# Fitting a helical minibinder to a deoxynucleoside kinase

This site on a deoxynucleoside kinase from Obtectomera mixes greasy side chains, presented by a helix and neighboring strands, with polar and charged loops. A binder has to cover the nonpolar surface without stranding polar groups that water would otherwise satisfy.

Target sequence, possibly a single domain: MSKAGNLTNAVRAANKRPFRVSIEGNIGSGKSTCIKYFDKYRNVEKHGEPIQEWRNVSGHNLLGLLYTDMNKWTFAFQHYVHLSRLQIQASQPSHPGITVKMFERSVQNSRHCFVENAKKQNFLQEPEYQVLLKWFDYTEKSLDISLDLIVNKTRNTYFQMPQID

Starting 68-residue minibinder: MEALELIFERLRPDEQGFAAAALIYYLAWGSEDSEEPLEEIAEEARRRGLDEAARVVERVLRRVRRRR

Modelled complex:
């Protein structure tokens, strides 16, 4: 809210960053359609999952390698997914009219869901898992990648308070 | 949902995010998966004093309930 408390227009309060929402969970084809719906709104910046980047790491199809041997490639794959999601979540808005940034999954999703599942399934050895966690800890402290809301198919909608200080 | 399109950009910036989340639930998931999250989103919007966002979310929630 503005200092005056007399906010009668849709103009964003000064110095606020865009609202950051992550769309997570298992939704088949509906997620892409949902994100595409927002193409009509100039105030919404959308970031699809960077799957094409995972198929071409300096010419190497890391996603394809993962499917051939998860025990061998999960560690490298999870690191690259982490990097690619960081580049998206830490990016500046494309123009000053952006009030909402919308992500197809997130760094938080990787840390708390995909990496944990890979460890549980024994595709990550304990030292590999600990290295990944150290990187997640470092990047969460070093980059502004916080989310305001996680939209998930399950009941557990996660709210994060903005960290402006 | 056409009415929400006309209102969406006129909401305050911090309210637009909540409205976007409600639309995501409406568009992407079925009614039974959306009710509880939409209730939580509306409650959070009201807790933050975002009354117009809460009304938008509640309108979406009513439409989700009717779809069942």
């Amino acid at each position: 809210m503005s200092k005056a408390g007399n906010l009668t227009n849709a103009v964003r309060a000064a110095n606020k960053r865009p609202f950051r929402v992550s769309i997570e969970g298992n939704i088949g084809s509906g997620k892409s359609t949902c994100i595409k719906y927002f193409d009509k709104y100039r105030n919404v910046e959308k970031h699809g999952e960077p799957i094409q980047e995972w198929r071409n790491v300096s010419g190497h199809n890391l996603l394809g390698l993962l499917y051939t041997d998860m025990n061998k490639w999960t560690f490298a794959f999870q690191h690259y997914v982490h990097l690619s999601r960081l580049q998206i979540q830490a990016s500046q808005p494309s123009h000053p009219g952006i009030t909402v940034k919308m992500f197809e999954r997130s760094v938080q999703n990787s840390r708390h869901c995909f990496v944990e599942n890979a460890k549980k399934q024994n595709f990550l050895q304990e030292p590999e898992y600990q290295v990944l966690l150290k990187w997640f800890d470092y990047t969460e402290k070093s980059l502004d990648i916080s989310l305001d809301l996680i939209v998930n198919k399950t009941r557990n909608t996660y709210f994060q308070m903005p960290q402006i200080d | 949902m056409e009415a929400l399109e006309l209102i969406f950009e006129r909401l305050r910036p911090d309210e637009q995010g909540f409205a976007a989340a409600a639309l995501i639930y409406y568009l992407a998931w079925g009614s039974e998966d959306s009710e509880e999250p939409l209730e939580e989103i509306a409650e959070e919007a009201r807790r933050r004093g975002l009354d117009e966002a809460a009304r938008v979310v509640e309108r979406v929630l009513r439409r989700v309930r009717r779809r069942r």

All structures and binding changes here are computed predictions, not laboratory measurements. Each mutant is made from and compared with the reference, the best design so far, and substitutions are always in the binder.

## The edges of the interface

What does Asp14Glu, in helix 2, do?

Result: Predicted affinity is about the same, and the reference stays. Asp14 only grazes target Arg12 and Phe19, and the longer glutamate finds no lasting partner.

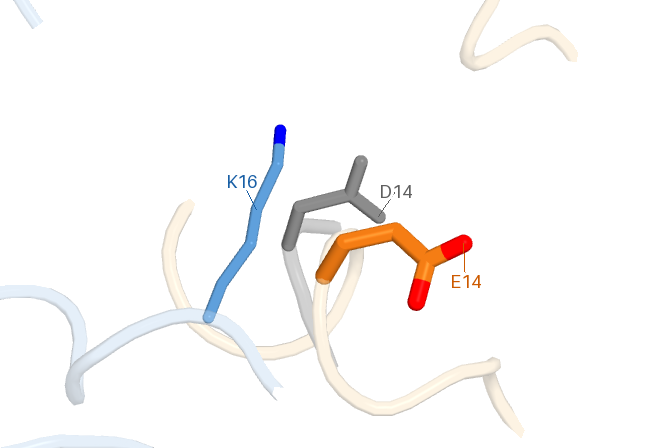
Asp14Glu beside target Lys16, with the old side chain gray, the new one orange and target residues blue. Each close-up shows one of several predicted models, with close polar atoms joined by dashes; the text follows the consensus of the predictions, so the two can differ.

How does Glu5Asp in helix 1 fare together with Trp29Phe in a loop?

Result: This mutant is predicted to bind better and becomes the reference. Asp5 keeps the salt bridge to target Lys40 and the hydrogen bond to Tyr37, trading some packing for a hydrogen bond to Tyr41. Phe29 covers the same target residues as tryptophan: Ile27, Val151, Asn152 and Lys153. Smaller side chains seem sufficient at both places, but their contributions cannot be separated.

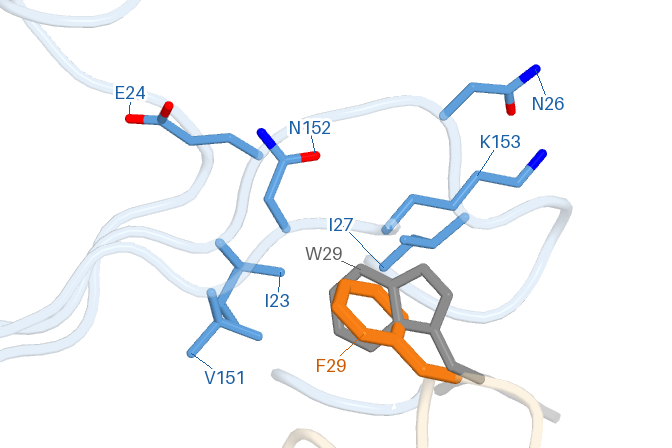
Trp29Phe with target Ile27, Val151, Asn152 and Lys153.

What follows from Asp33Leu and Arg48His, both in helix 3?

Result: Predicted affinity falls sharply, so neither is kept. Asp33 rests against target Lys153, whereas leucine makes no stable contact. Arg48 and its replacement only brush the region around target Met161. Removing an acid beside a lysine is a plausible cost, even though binder Glu32 now pairs with Lys153.

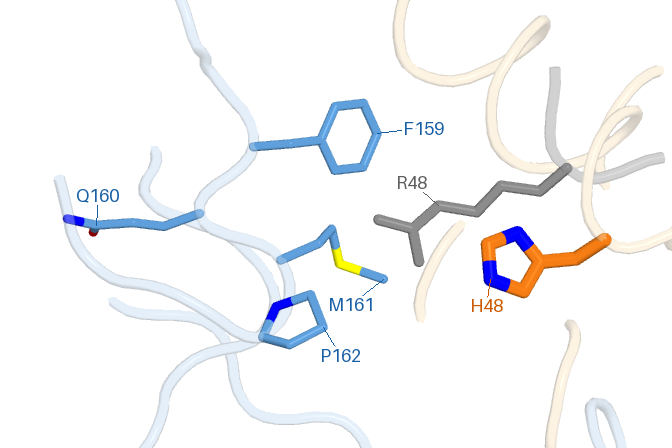
Arg48His near target Phe159, Gln160, Met161 and Pro162.

And Asp33Glu alone?

Result: Predicted binding hardly changes, and the reference stands. Glutamate lies against target Lys153 as aspartate does, suggesting that either length of acid fits.

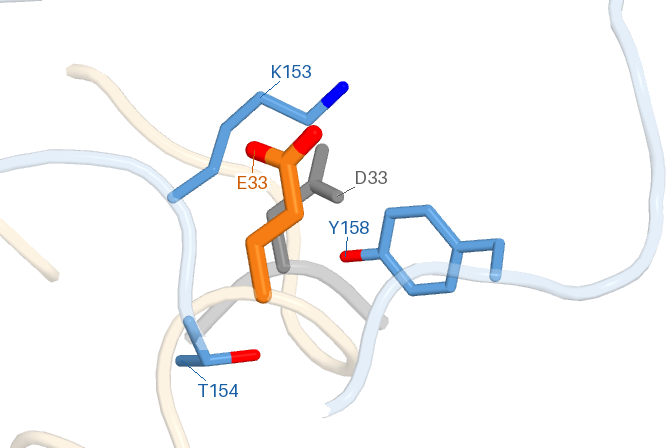
Asp33Glu with target Lys153, Thr154 and Tyr158.

## Helix 2 and the nonpolar patch

What does Asp14Glu do in the current reference?

Result: Predicted affinity again stays level, and the substitution is left out. Neither acid holds a steady contact with the target.

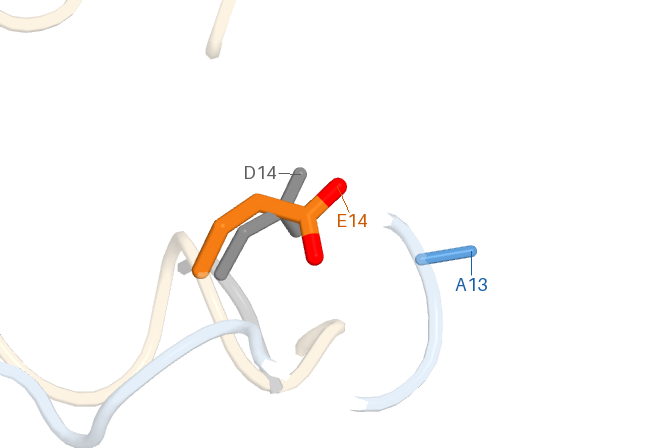
Asp14Glu near target Ala13.

What happens with Pro13Leu, at the start of helix 2?

Result: The mutant is predicted to bind far worse and is discarded. Pro13 sits against target Ala14 and Thr99; with leucine, the binder cannot be placed reliably, so its new contacts are unknown. Proline's rigid ring may help shape the start of the helix.

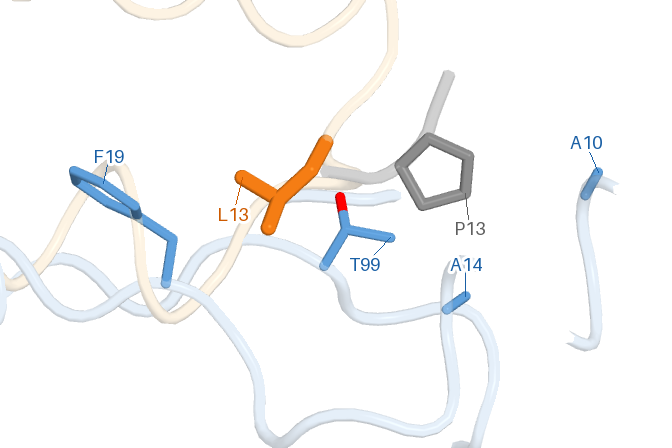
Pro13Leu, laid onto the earlier design's pose, with target Ala10, Ala14, Phe19 and Thr99.

How do Asp14Glu, Ala20Val and Ile24Val fare together?

Result: Predicted affinity rises, and all three enter the reference. Ala20 touches only target Val100, while Val20 also reaches Phe38 and Met102. Val24 gives up isoleucine's contacts with target Val21 and Met102 but retains Ile23, Cys34, Phe38 and Val151. Glu14 now forms a salt bridge with target Lys16 and lies on Phe19. Since Asp14Glu alone is neutral, redistributed bulk over the nonpolar patch is an attractive explanation, though neither valine is tested separately.

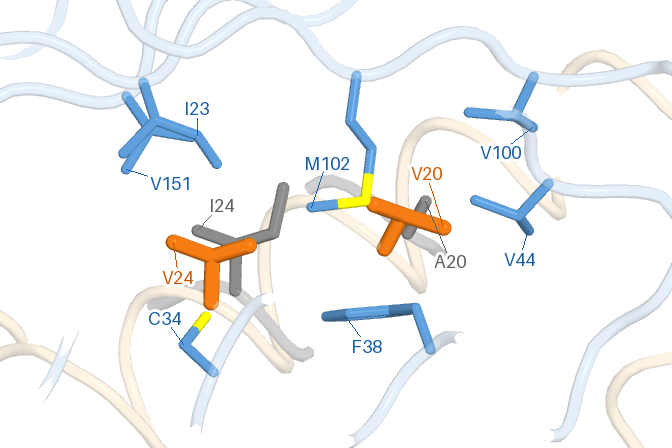
Ala20Val and Ile24Val with target Ile23, Cys34, Phe38, Val100, Met102 and Val151.

What is the effect of Asp5Ala, Tyr25Gln and Ala28Met?

Result: A large drop in predicted affinity leaves the reference in place. Ala5 cannot make aspartate's salt bridge to target Lys40 or its hydrogen bond to Tyr41. Gln25 loses both tyrosine's packing on target Val151 and its hydrogen bond to the Asn152 backbone. Met28 reaches beyond target Cys34, alanine's partner, to Ile23, Gly30, Lys31 and Val151. That added contact may fail to repay the polar losses, or may itself crowd the site.

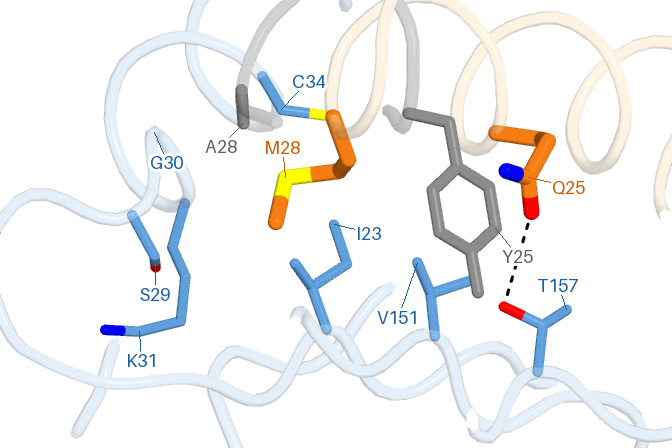
Ala28Met and Tyr25Gln with target Ile23, Gly30, Lys31, Cys34 and Val151.

## Helix 3 and the flanks of helix 2

What does Pro37Gly, in helix 3, do?

Result: The mutant is predicted to bind better and takes over as the reference. Neither residue touches the target steadily, so local contacts do not explain the gain. Elsewhere, binder Arg48 acquires a hydrogen bond to the backbone of target Asp148, perhaps because glycine lets helix 3 settle differently.

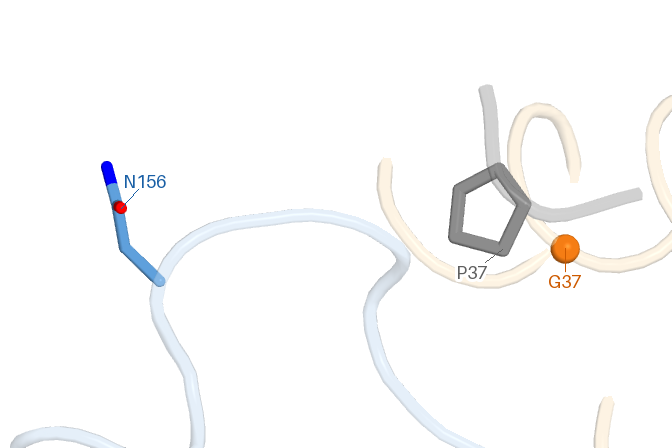
Pro37Gly near target Asn156.

How does the combination of Glu14Asp, Arg48Ala and the loop substitution Leu50Arg fare?

Result: Predicted affinity falls, and none is carried forward. Asp14 only skims target Phe19, on which glutamate rests, and Ala48 loses the bond to the target Asp148 backbone. Leu50 has no steady partner, but Arg50 brings positive charge near target Lys16, where repulsion is likely. Any of these could contribute.

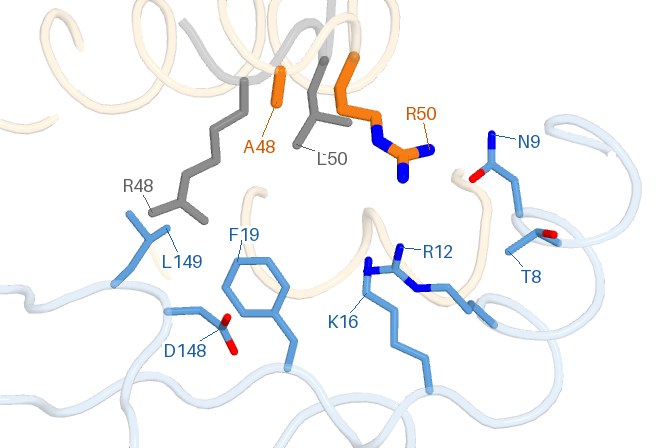
Arg48Ala and Leu50Arg with target Arg12, Lys16, Phe19, Asp148 and Leu149.

What about Glu14His, Leu27Tyr and Ala28Asn, all in helix 2?

Result: This mutant is predicted to bind worse and is set aside. His14 touches target Ala14 instead of Phe19. Tyr27 keeps leucine's contact with target Tyr37 but loses Cys34. Asn28 still meets target Cys34 and adds Ile27, placing a polar amide on nonpolar surface, which may be costly.

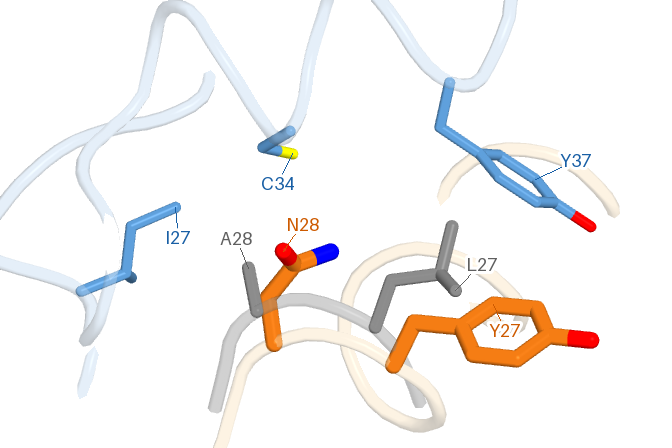
Ala28Asn and Leu27Tyr with target Ile27, Cys34 and Tyr37.

What comes of pairing Asp33Leu with Glu44Trp in helix 3?

Result: Predicted binding is much weaker, so the reference holds. Leu33 touches target Lys153 but cannot form the salt bridge that Asp33 makes in this reference. Trp44 lies on target Leu149 and Met161, where glutamate only brushes Leu149, and binder Arg48 loses its hydrogen bond. Both Leu33 mutants fare badly, which points to the acid, although each carries another substitution.

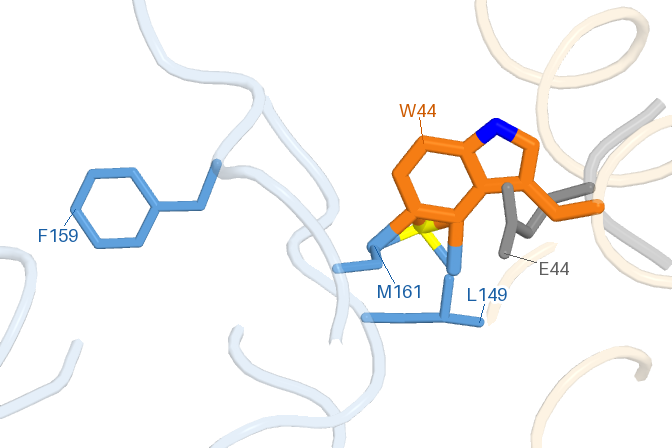
Glu44Trp with target Leu149, Phe159 and Met161.

## Contacts along the target's strands and loops

How do Gly17Ala and Tyr25Arg, in helix 2, affect the design?

Result: Predicted affinity falls steeply, and both are dropped. Gly17 lightly touches target Phe19, Val21, Val100 and Leu149. Ala17 presses on Phe19, while binder Phe18 loses that contact and the binder shifts, suggesting little room for a methyl group. Arg25 stays on target Val151 but lacks tyrosine's bond to the Asn152 backbone.

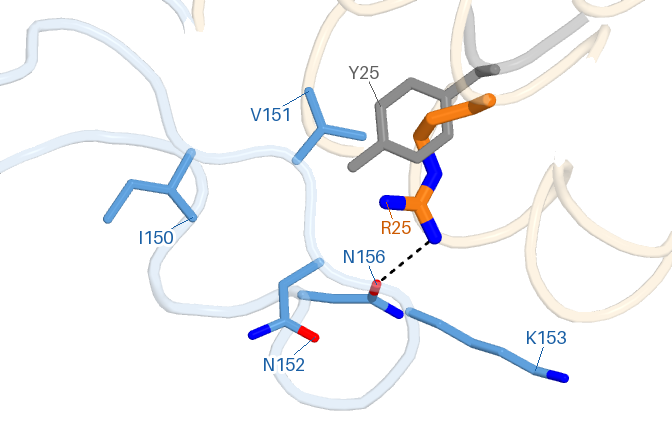
Tyr25Arg with target Ile150, Val151, Asn152, Lys153 and Asn156.

What do Gln16Trp and Tyr25Met do on the same helix?

Result: The mutant is predicted to bind far worse and is not retained. Trp16 exchanges glutamine's hydrogen bonds to target Asn43 and Thr99 for packing on Tyr41, Asn43, Val44 and Val100. Met25 keeps target Val151 but loses the Asn152 bond. The binder shifts, and nonpolar bulk appears a poor replacement for these directional interactions.

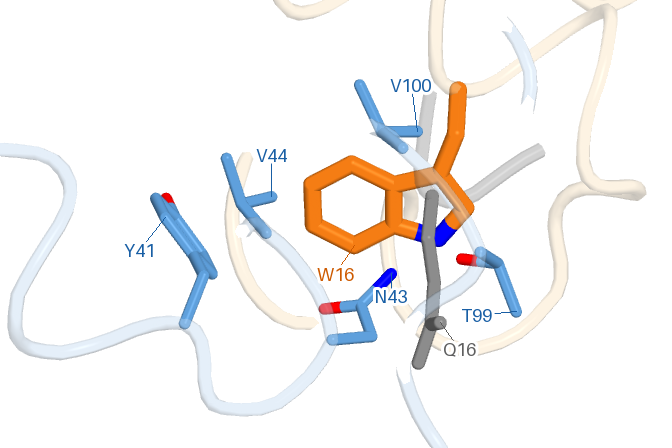
Gln16Trp with target Tyr41, Asn43, Val44, Thr99 and Val100.

How does the design respond to Asp5Glu, Tyr25Phe and Arg48Leu?

Result: Predicted affinity declines, leaving the reference unchanged. Glu5 preserves the salt bridge to target Lys40 but packs on Tyr41 instead of hydrogen bonding to it. Phe25 rests on target Val151 with no hydroxyl to offer Asn152, and Leu48 loses arginine's bond to target Asp148. Each substitution removes a hydrogen bond, so the cost may be shared.

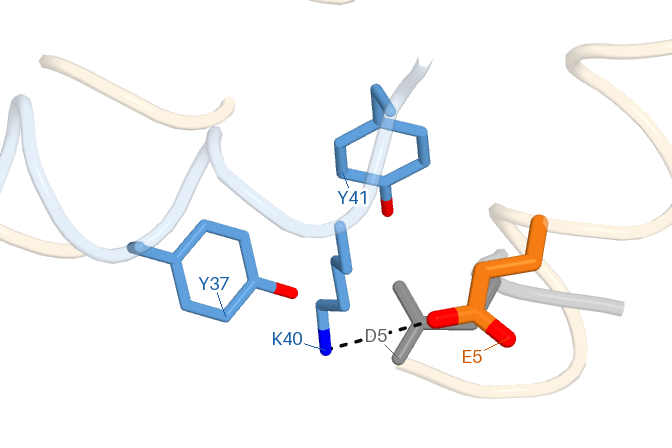
Asp5Glu with target Tyr37, Lys40 and Tyr41.

What is the outcome of Glu14Leu, Phe18Lys and Leu50Thr?

Result: Predicted binding is far poorer, and the reference remains. There, Glu14 lies on target Phe19, Phe18 covers Phe19 and Leu149, and Leu50 has no steady contact. The mutant has no reliable placement to compare. A charged lysine replacing a ring on nonpolar surface is a likely culprit, but it is not isolated.

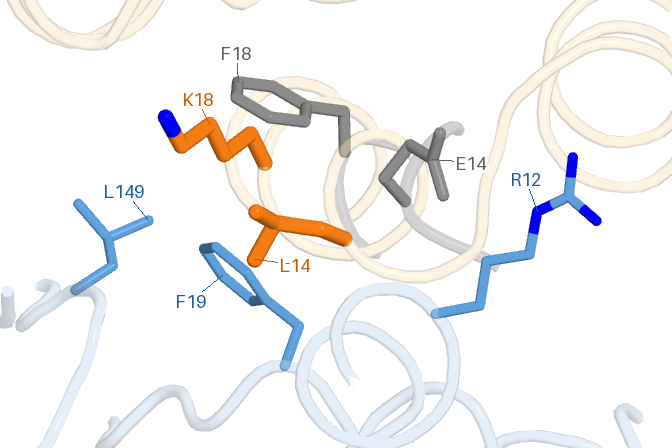
Phe18Lys and Glu14Leu with target Arg12, Phe19 and Leu149.

## What this target wants from a binder

The best design is the reference reached with Pro37Gly, which also carries Glu5Asp, Asp14Glu, Ala20Val, Ile24Val and Trp29Phe. It has a confidently modelled interface and is predicted to bind far better than the starting design.

Its sequence: MEALDLIFERLRPEEQGFAVAALVYYLAFGSEDSEEGLEEIAEEARRRGLDEAARVVERVLRRVRRRR

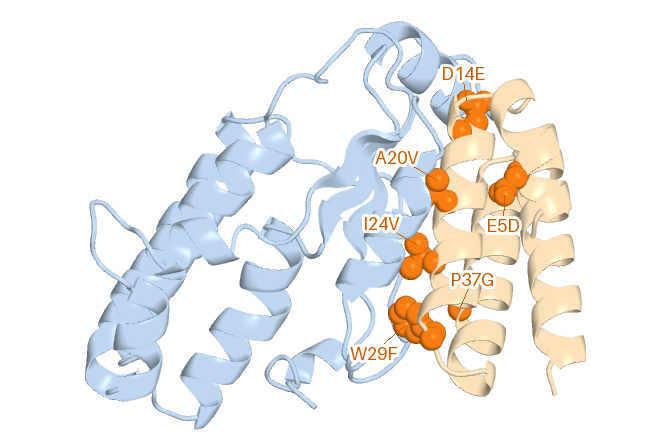
The final complex, with the target pale blue, the binder pale orange and side chains that differ from the start as orange spheres.

The predictions favor a closely fitted nonpolar face on helix 2. Binder Val20, Leu23, Val24, Leu27 and Ala28 cover the patch around target Cys34, Phe38 and Val151, with small Gly17 nearby. Aromatic rings flank it: binder Phe8 on target Tyr41 and Val44, Phe18 on Phe19 and Leu149, and Phe29 on Ile27 and Val151.

Around that face, they favor matched polar partners: binder Asp5 for target Lys40 and Tyr41, Gln16 for Asn43 and Thr99, an acid at binder position 33 for Lys153, and binder Tyr25 and Arg48 for the backbones of Asn152 and Asp148. Every mutant that replaces Tyr25 has lower predicted affinity, though always with other substitutions present.

Single substitutions support proline over leucine at binder position 13 and glycine over proline at 37. Combined substitutions argue, less directly, against trading hydrogen bonds or salt bridges for nonpolar bulk, putting polar groups on the greasy surface, and bringing positive charge near target Lys16.